# A nanobody against a DUF4279 domain-containing protein

The starting design was a nanobody (VHH) lying across the strands and an adjoining loop of its target, a DUF4279 domain-containing protein from Pseudomonadota. Every structure here, and every gain, loss or lack of change, was computed rather than measured.

Target sequence: MYPFRFEVSLRVFSKSVEPTEIAAQLGLAPKWKHKIGEQRTTPKGDPLDGVYDSSYCSFSLIRLGEEELHEMLSRTADELFPHKDLFCRIRAEGGRTEFFVGWYSTGNSGDELSCSLLGKLGELQIDLALDVYGE

Starting nanobody: EVKLVESGGGLVQPGGSLRLSCAASGFISRLGERGWYRQTPGKQRDLVADIISLDFDSYGDSVKGRFTISRDNTKNTVYLQMNSLKPEDTAVYYCARLNDLVSPDVEYWGQGTQVTVSS

The predicted pose of the binder on its target:
């Protein structure tokens, strides 16, 4: 099994819960955010016509020590479990929550995502998005 | 270097259809946000549609129900299907990537493709 580098973000899209409330409940500082009903802008702040249809926030997650991807996801899912009702509410109202994984490899690579881990993600209603880069 | 290249523009009669494509190349996330914007001379760029995740997209009010954004991640390509076209849809259409969770706050724009809806 060849090693690979990875980065994980938690992405939250909500129709009803504001980004500041999401960040406060999770105890995380957002990397990027906007609120439903705000004027659309580019990342540089230039105005665009129209307003956002949903609130959005993303959180860069920190790898502890030399965790493998499955270990990081499992630990983070456990830490997020007290907030299950928030994630369930978000999806029930038409929002989405996902772990967005950047997977960077130069050869054969892989990890095992156990049924226990996948079950935790399902119970939390958190999607797993794998964005795999190879050379 | 990241490049976004639009294609599929042209002249079409009112009520007609066009399909725009946005091909991405370079080191750019295939699952990241991608959107379509349009601009007429002297005006701000308008959101037409964006797709933030596989099942989560947004549309400008004037195009809801007529336009559909879609993604083919195997080709790193995003499409805009435009149906029931109106003269008001005449504009330069730009593909853009304005939000990226993995990279710093960076924006990428294509060069644009002209869509003209005229009798």

Numbering is sequential along each chain and follows no antibody scheme. In CDR1, Phe27, Ser29 and Leu31 lay along the target strand bearing Ala129, Asp131 and Tyr133. In CDR2, Ile52 and Phe56 met target Phe13, and Asp50 formed a salt bridge with target Arg40. CDR3 put Leu101 on the strands and Leu98 and Glu107 around target Pro43, while the framework followed that loop to target Asp49. Each mutant was built on and compared with the reference, meaning the best design up to that point.

1. Phe56 to Trp enlarged a CDR2 ring that rested against target Phe13, Gly95 and Arg96. The change was predicted to be neutral, and the starting design remained the reference. Tryptophan met the same residues, and binder Ser53 gained a hydrogen bond to target Glu98. The patch apparently had room for a larger aromatic group but little use for it.

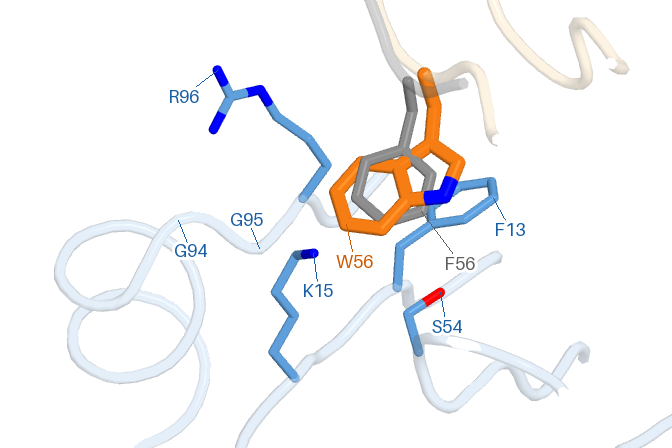
Phe56 to Trp near target Phe13, Gly95 and Arg96, with the old side chain gray, the new one orange and target residues blue. Here and below, any dashes link polar atoms that lie close in one sampled model; only those that persist from model to model count as bonds in the text.

2. Ile28 to Arg and Tyr59 to Asn altered residues that only grazed target Tyr133 and Asp53, respectively. Predicted affinity decreased sharply, and both were dropped. The nanobody could no longer be placed reliably. Such light contacts do not explain the loss, though either side chain may have supported its own loop.

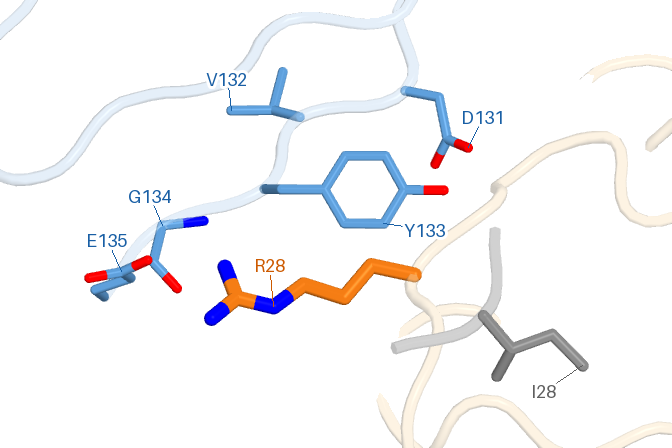
Ile28 to Arg, with the mutant laid onto the earlier pose near target Asp131, Tyr133 and Glu135.

3. Leu98 to Met came with Leu101 to Thr. Leu98 had touched target Pro43, while Leu101 lay against target Arg11, Tyr56 and Phe100 and made a backbone hydrogen bond to target Lys31. Computed binding was about unchanged, so the reference stood. Methionine reached target Thr42 as well as Pro43, whereas threonine only skimmed the surface. Either the Leu101 contacts mattered little or the two changes offset each other.

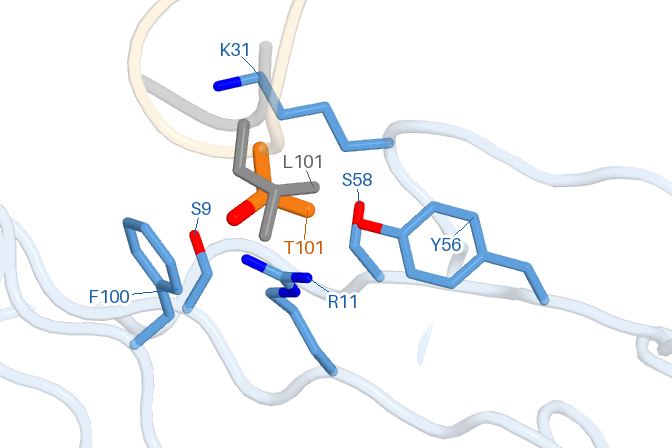
Leu101 to Thr among target Arg11, Lys31, Tyr56 and Phe100.

4. Leu54 to Arg changed a CDR2 residue with no consistent partner, and Asp105 to Gly a CDR3 residue that brushed target Pro43. The calculation favored the pair, which became the reference. Arg54 made a salt bridge with target Asp127 and a backbone hydrogen bond to target Arg96, and binder Leu47 gained a main-chain bond to target Asp49. Gly105 stayed peripheral. The new ion pair plausibly outweighed repulsion from target Arg96, but neither change was tested alone.

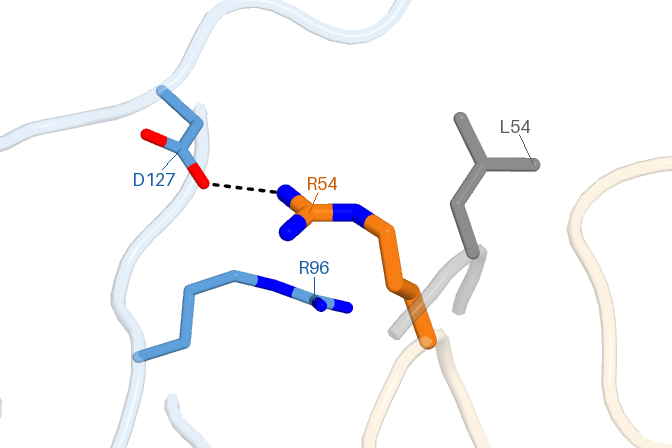
Leu54 to Arg beside target Arg96 and Asp127.

5. Ser29 to Phe was combined with Leu98 to Phe. The serine had hydrogen-bonded to target Asp131 and, through its backbone, to target Tyr133; the leucine sat on target Pro43. Computed binding went down, and the mutant was set aside. Phe98 still met that proline, and Phe29 leaned on target Tyr133 without the serine's bonds. Binder Phe27 lost target Tyr104 and Tyr133, and the Leu47 main-chain bond disappeared. The ring at 29 may have displaced its neighbor, although Phe98 could also have been costly.

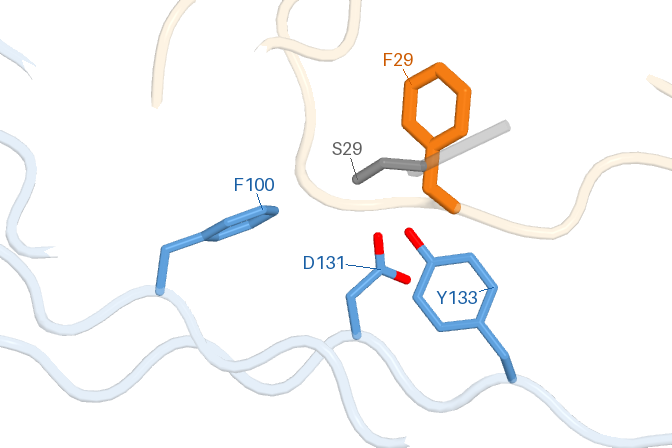
Ser29 to Phe near target Phe100, Asp131 and Tyr133.

6. Ser29 to Ile replaced the same hydrogen-bonding serine, while Leu31 to Phe enlarged a side chain lying on target Phe100, Ala129 and Asp131. This mutant was strongly disfavored by the calculation and was not kept. No dependable binding mode emerged. A branched hydrocarbon cannot replace a hydroxyl as partner to a carboxylate, which suggests a cause, but the pairing left the contributions unresolved.

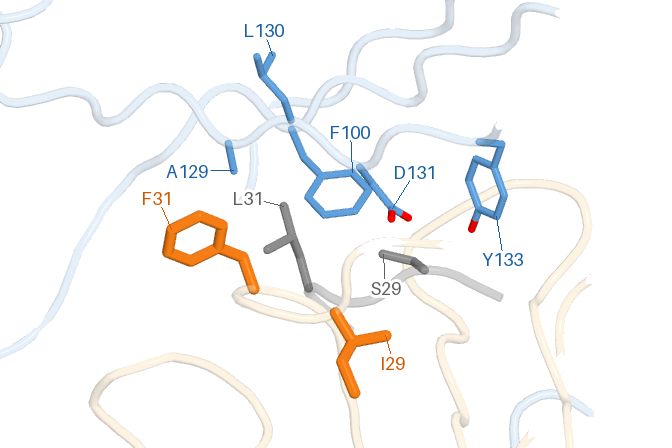
Ser29 to Ile and Leu31 to Phe with target Phe100, Ala129, Asp131 and Tyr133.

7. Phe56 to Asn put a small amide where the ring had contacted target Phe13, Lys15, Ser54 and Gly95. It was predicted to be highly deleterious, and Phe56 stayed. The mutant's position on the target was uncertain. Since tryptophan had been tolerated, this site probably needed a broad nonpolar face against target Phe13 and its surroundings.

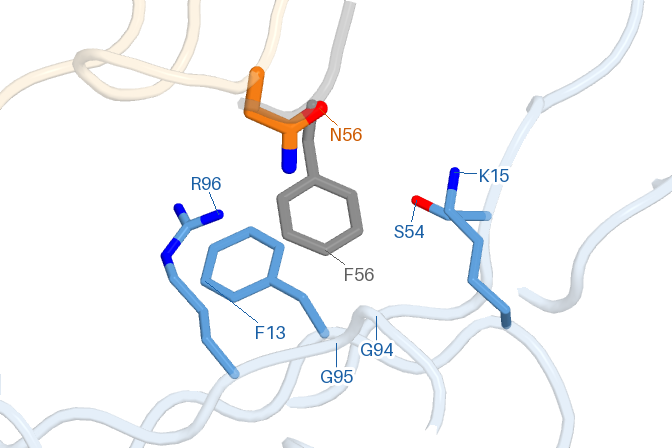
Phe56 to Asn beside target Phe13, Lys15, Ser54 and Gly95.

8. Val102 to Tyr lengthened a CDR3 residue that had only just reached target Tyr104 and Tyr133. Predicted affinity increased, making this the new reference. The tyrosine settled against target Phe100, Gly102, Tyr104 and Tyr133 and hydrogen-bonded to target Asp131. A strand glycine among aromatic residues tends to leave a hollow, and the ring likely filled it while offering its hydroxyl to the aspartate.

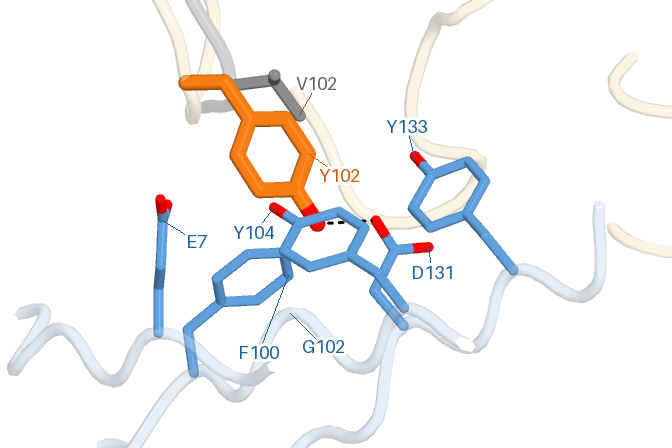
Val102 to Tyr among target Phe100, Gly102, Tyr104, Asp131 and Tyr133.

9. Leu101 to Ile and Tyr102 to Thr changed the leucine lying on target Arg11 and Phe100 and the tyrosine in that aromatic patch. The calculation disfavored them, and the reference was retained. Ile101 kept the leucine's contacts and added target Ser9, but Thr102 hardly reached the target's tyrosines. Binder Arg30 and Asn99 gained hydrogen bonds to target Asp131 and Trp32, respectively. Losing the ring was the likeliest cost, consistent with the earlier result for valine.

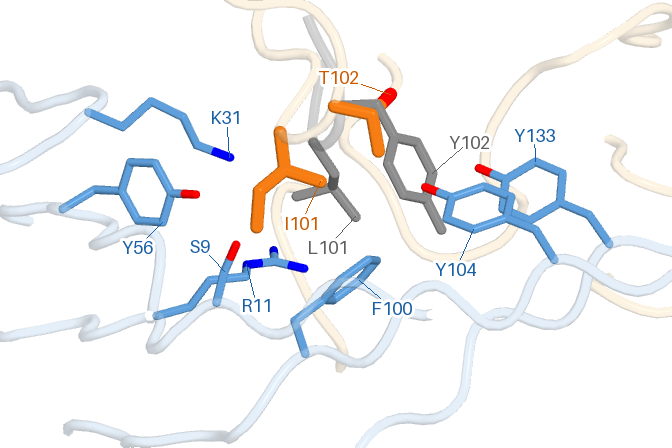
Leu101 to Ile and Tyr102 to Thr near target Arg11, Phe100, Tyr104 and Tyr133.

10. Gly32 to Lys added a long, charged side chain at a CDR1 position with no persistent target contact. Computed binding fell steeply, so the glycine remained. There was no trustworthy complex to inspect, and contacts offer no explanation. The loop may have needed glycine's small size or backbone freedom.

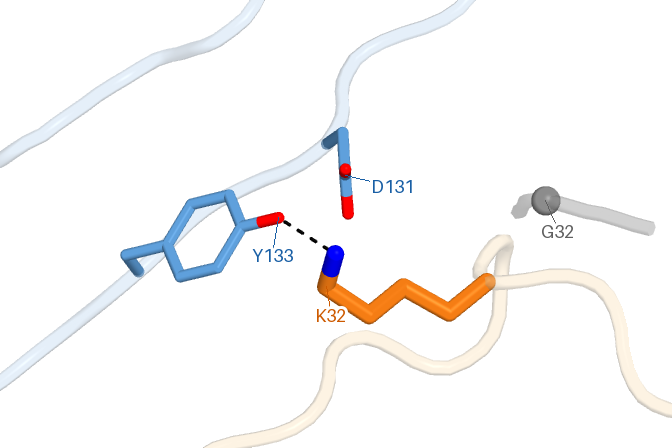
Gly32 to Lys near target Asp131 and Tyr133.

11. Ile28 to Ser, Leu31 to Phe and Leu101 to Pro were made together. Ile28 had grazed target Tyr133, Leu31 covered target Phe100, Ala129 and Asp131, and Leu101 met target Arg11 and Phe100. The combination was predicted to be beneficial, and all three entered the reference. Ser28 remained marginal, Phe31 extended the contact to target Leu130, and Pro101 gave up target Arg11 but kept target Phe100 and the backbone bond to target Lys31. Elsewhere, binder Tyr37 gained a hydrogen bond to target Arg40 and Arg54 settled against target Arg96, while Ile52 and Glu107 lost bonds to target Arg11 and Lys44. Fuller packing or a stiffer CDR3 could account for the gain, though no change was isolated. Phe31 was evidently acceptable here, pointing toward Ile29 as the trouble in mutant 6.

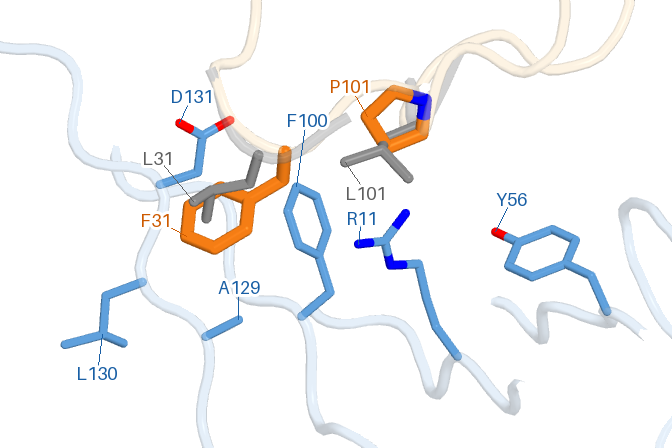
Leu31 to Phe and Leu101 to Pro with target Arg11, Phe100, Ala129, Leu130 and Asp131.

12. Ser53 to Trp and Glu107 to Tyr exchanged polar residues for aromatic ones. Ser53 had touched target Phe13 and hydrogen-bonded to target Arg96; Glu107 lay along target Thr42, Pro43 and Lys44, bonding to the threonine. A large decrease in predicted affinity ruled the pair out. The calculation found no convincing placement. Both sites may have depended on polar groups that the bulky rings could not mimic, but either change might have sufficed.

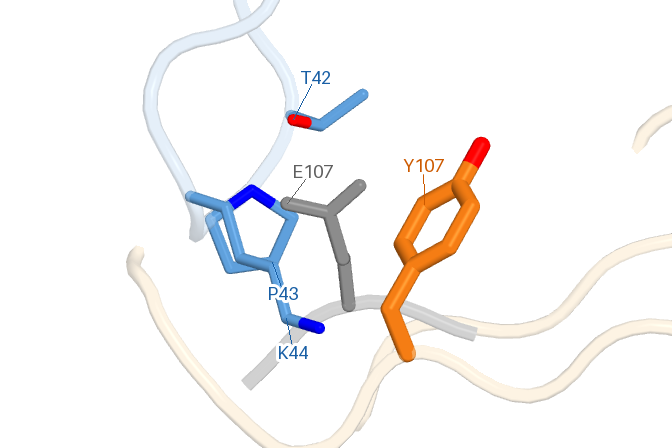
Glu107 to Tyr beside target Thr42, Pro43 and Lys44.

13. Leu98 to Tyr, made alone, changed the CDR3 residue resting on target Pro43. Computed binding went far down, and leucine was kept. Tyr98 found no stable partner. Binder Gln44 lost target Pro47, Arg45 its main-chain bond to target Asp49, and Ser53 its bond to target Arg96, although Pro101 picked up target Arg11. The rigid ring probably disturbed how the target loop seated against the framework. That would fit flexible methionine appearing in a neutral mutant and phenylalanine in a disfavored one.

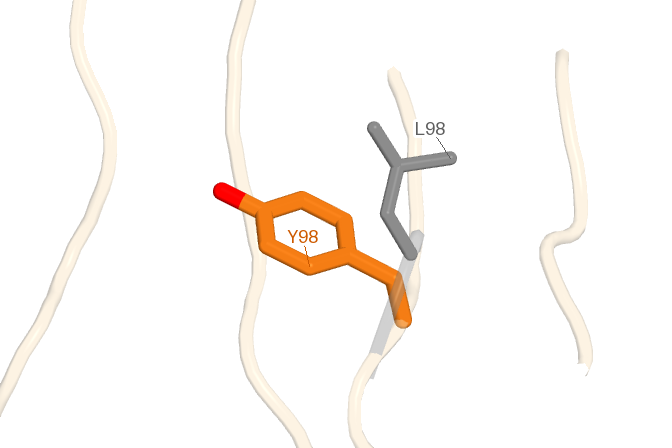
Leu98 to Tyr, with the old binder laid onto the new pose and no target residue close enough to draw.

14. Asp50 to Gln, Asn99 to Tyr and Pro101 to Val involved, in turn, the salt bridge to target Arg40, a contact with target Tyr56, and contacts with target Lys31 and Phe100. The calculation heavily disfavored the set, leaving the reference as it was. The complex was too uncertain to assign contacts. Because position 101 had accepted varied residues, the lost charge at 50 or added bulk at 99 seemed the likelier cause.

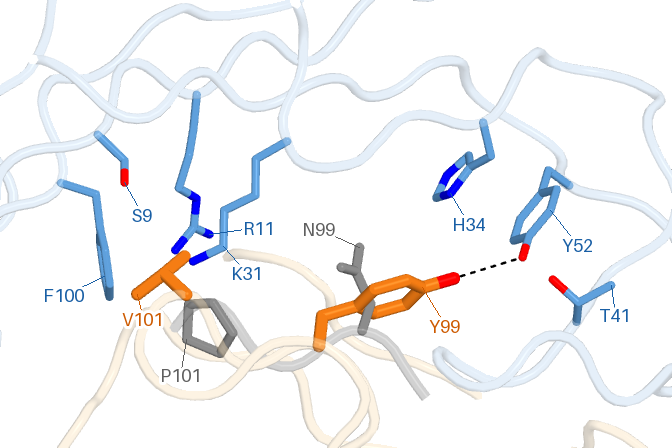
Asn99 to Tyr and Pro101 to Val near target Arg11, Lys31, His34 and Phe100.

15. Ser29 to Asn, Arg54 to Trp and Phe56 to Lys replaced the respective partners of target Asp131, Asp127 and Phe13. Predicted affinity decreased greatly, and none was carried forward. No well-defined binding geometry remained. Removing the ring at 56 might have been enough, judging from asparagine there, but the lost charge at 54 and the longer side chain at 29 could also have contributed.

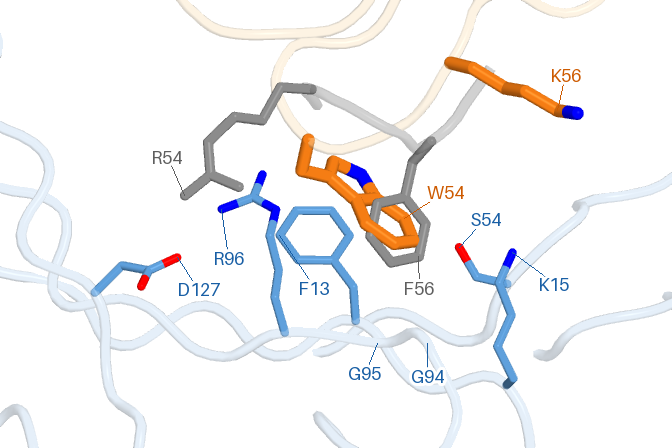
Arg54 to Trp and Phe56 to Lys near target Phe13, Lys15, Arg96 and Asp127.

The best design was mutant 11, which carried Ile28 to Ser, Leu31 to Phe, Leu54 to Arg, Leu101 to Pro, Val102 to Tyr and Asp105 to Gly. Its predicted binding was far better than that of the starting design, and its interface was modelled with confidence.

Final nanobody: EVKLVESGGGLVQPGGSLRLSCAASGFSSRFGERGWYRQTPGKQRDLVADIISRDFDSYGDSVKGRFTISRDNTKNTVYLQMNSLKPEDTAVYYCARLNDPYSPGVEYWGQGTQVTVSS

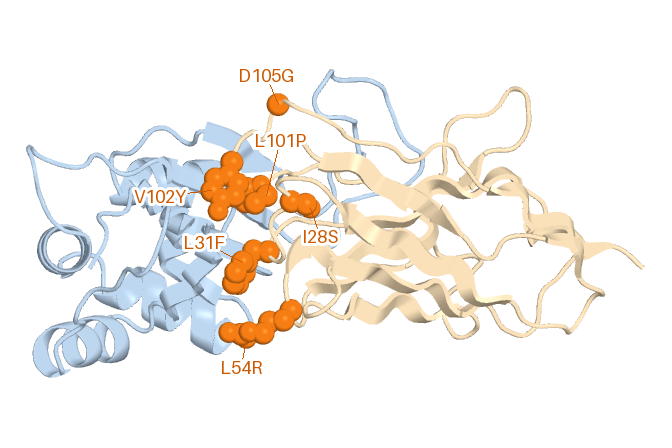
The final complex, with the target pale blue, the binder pale orange and side chains that differ from the start as orange spheres.

Against this target, the predictions favored aromatic side chains on two patches. Binder position 56 needed a ring, Phe or Trp, against target Phe13. Around target Phe100, the clearest gain came from tyrosine at binder position 102, with Phe27 and Phe31 covering the adjoining surface. The favored designs also matched the target's polar groups: Ser29 to target Asp131, Asp50 to target Arg40, Ser53 to target Arg96, Arg54 to target Asp127 and Glu107 to target Thr42, although these positions were only changed in combination.

The predictions further favored a medium-sized, nonaromatic residue at 98, with the framework keeping its main-chain pairing to target Asp49, whereas position 101 was comparatively permissive. They argued against small polar residues at 56 or 102, hydrophobic replacements for Ser29, and lysine in place of Gly32. Slight contact with the target did not mean that a position was free to change.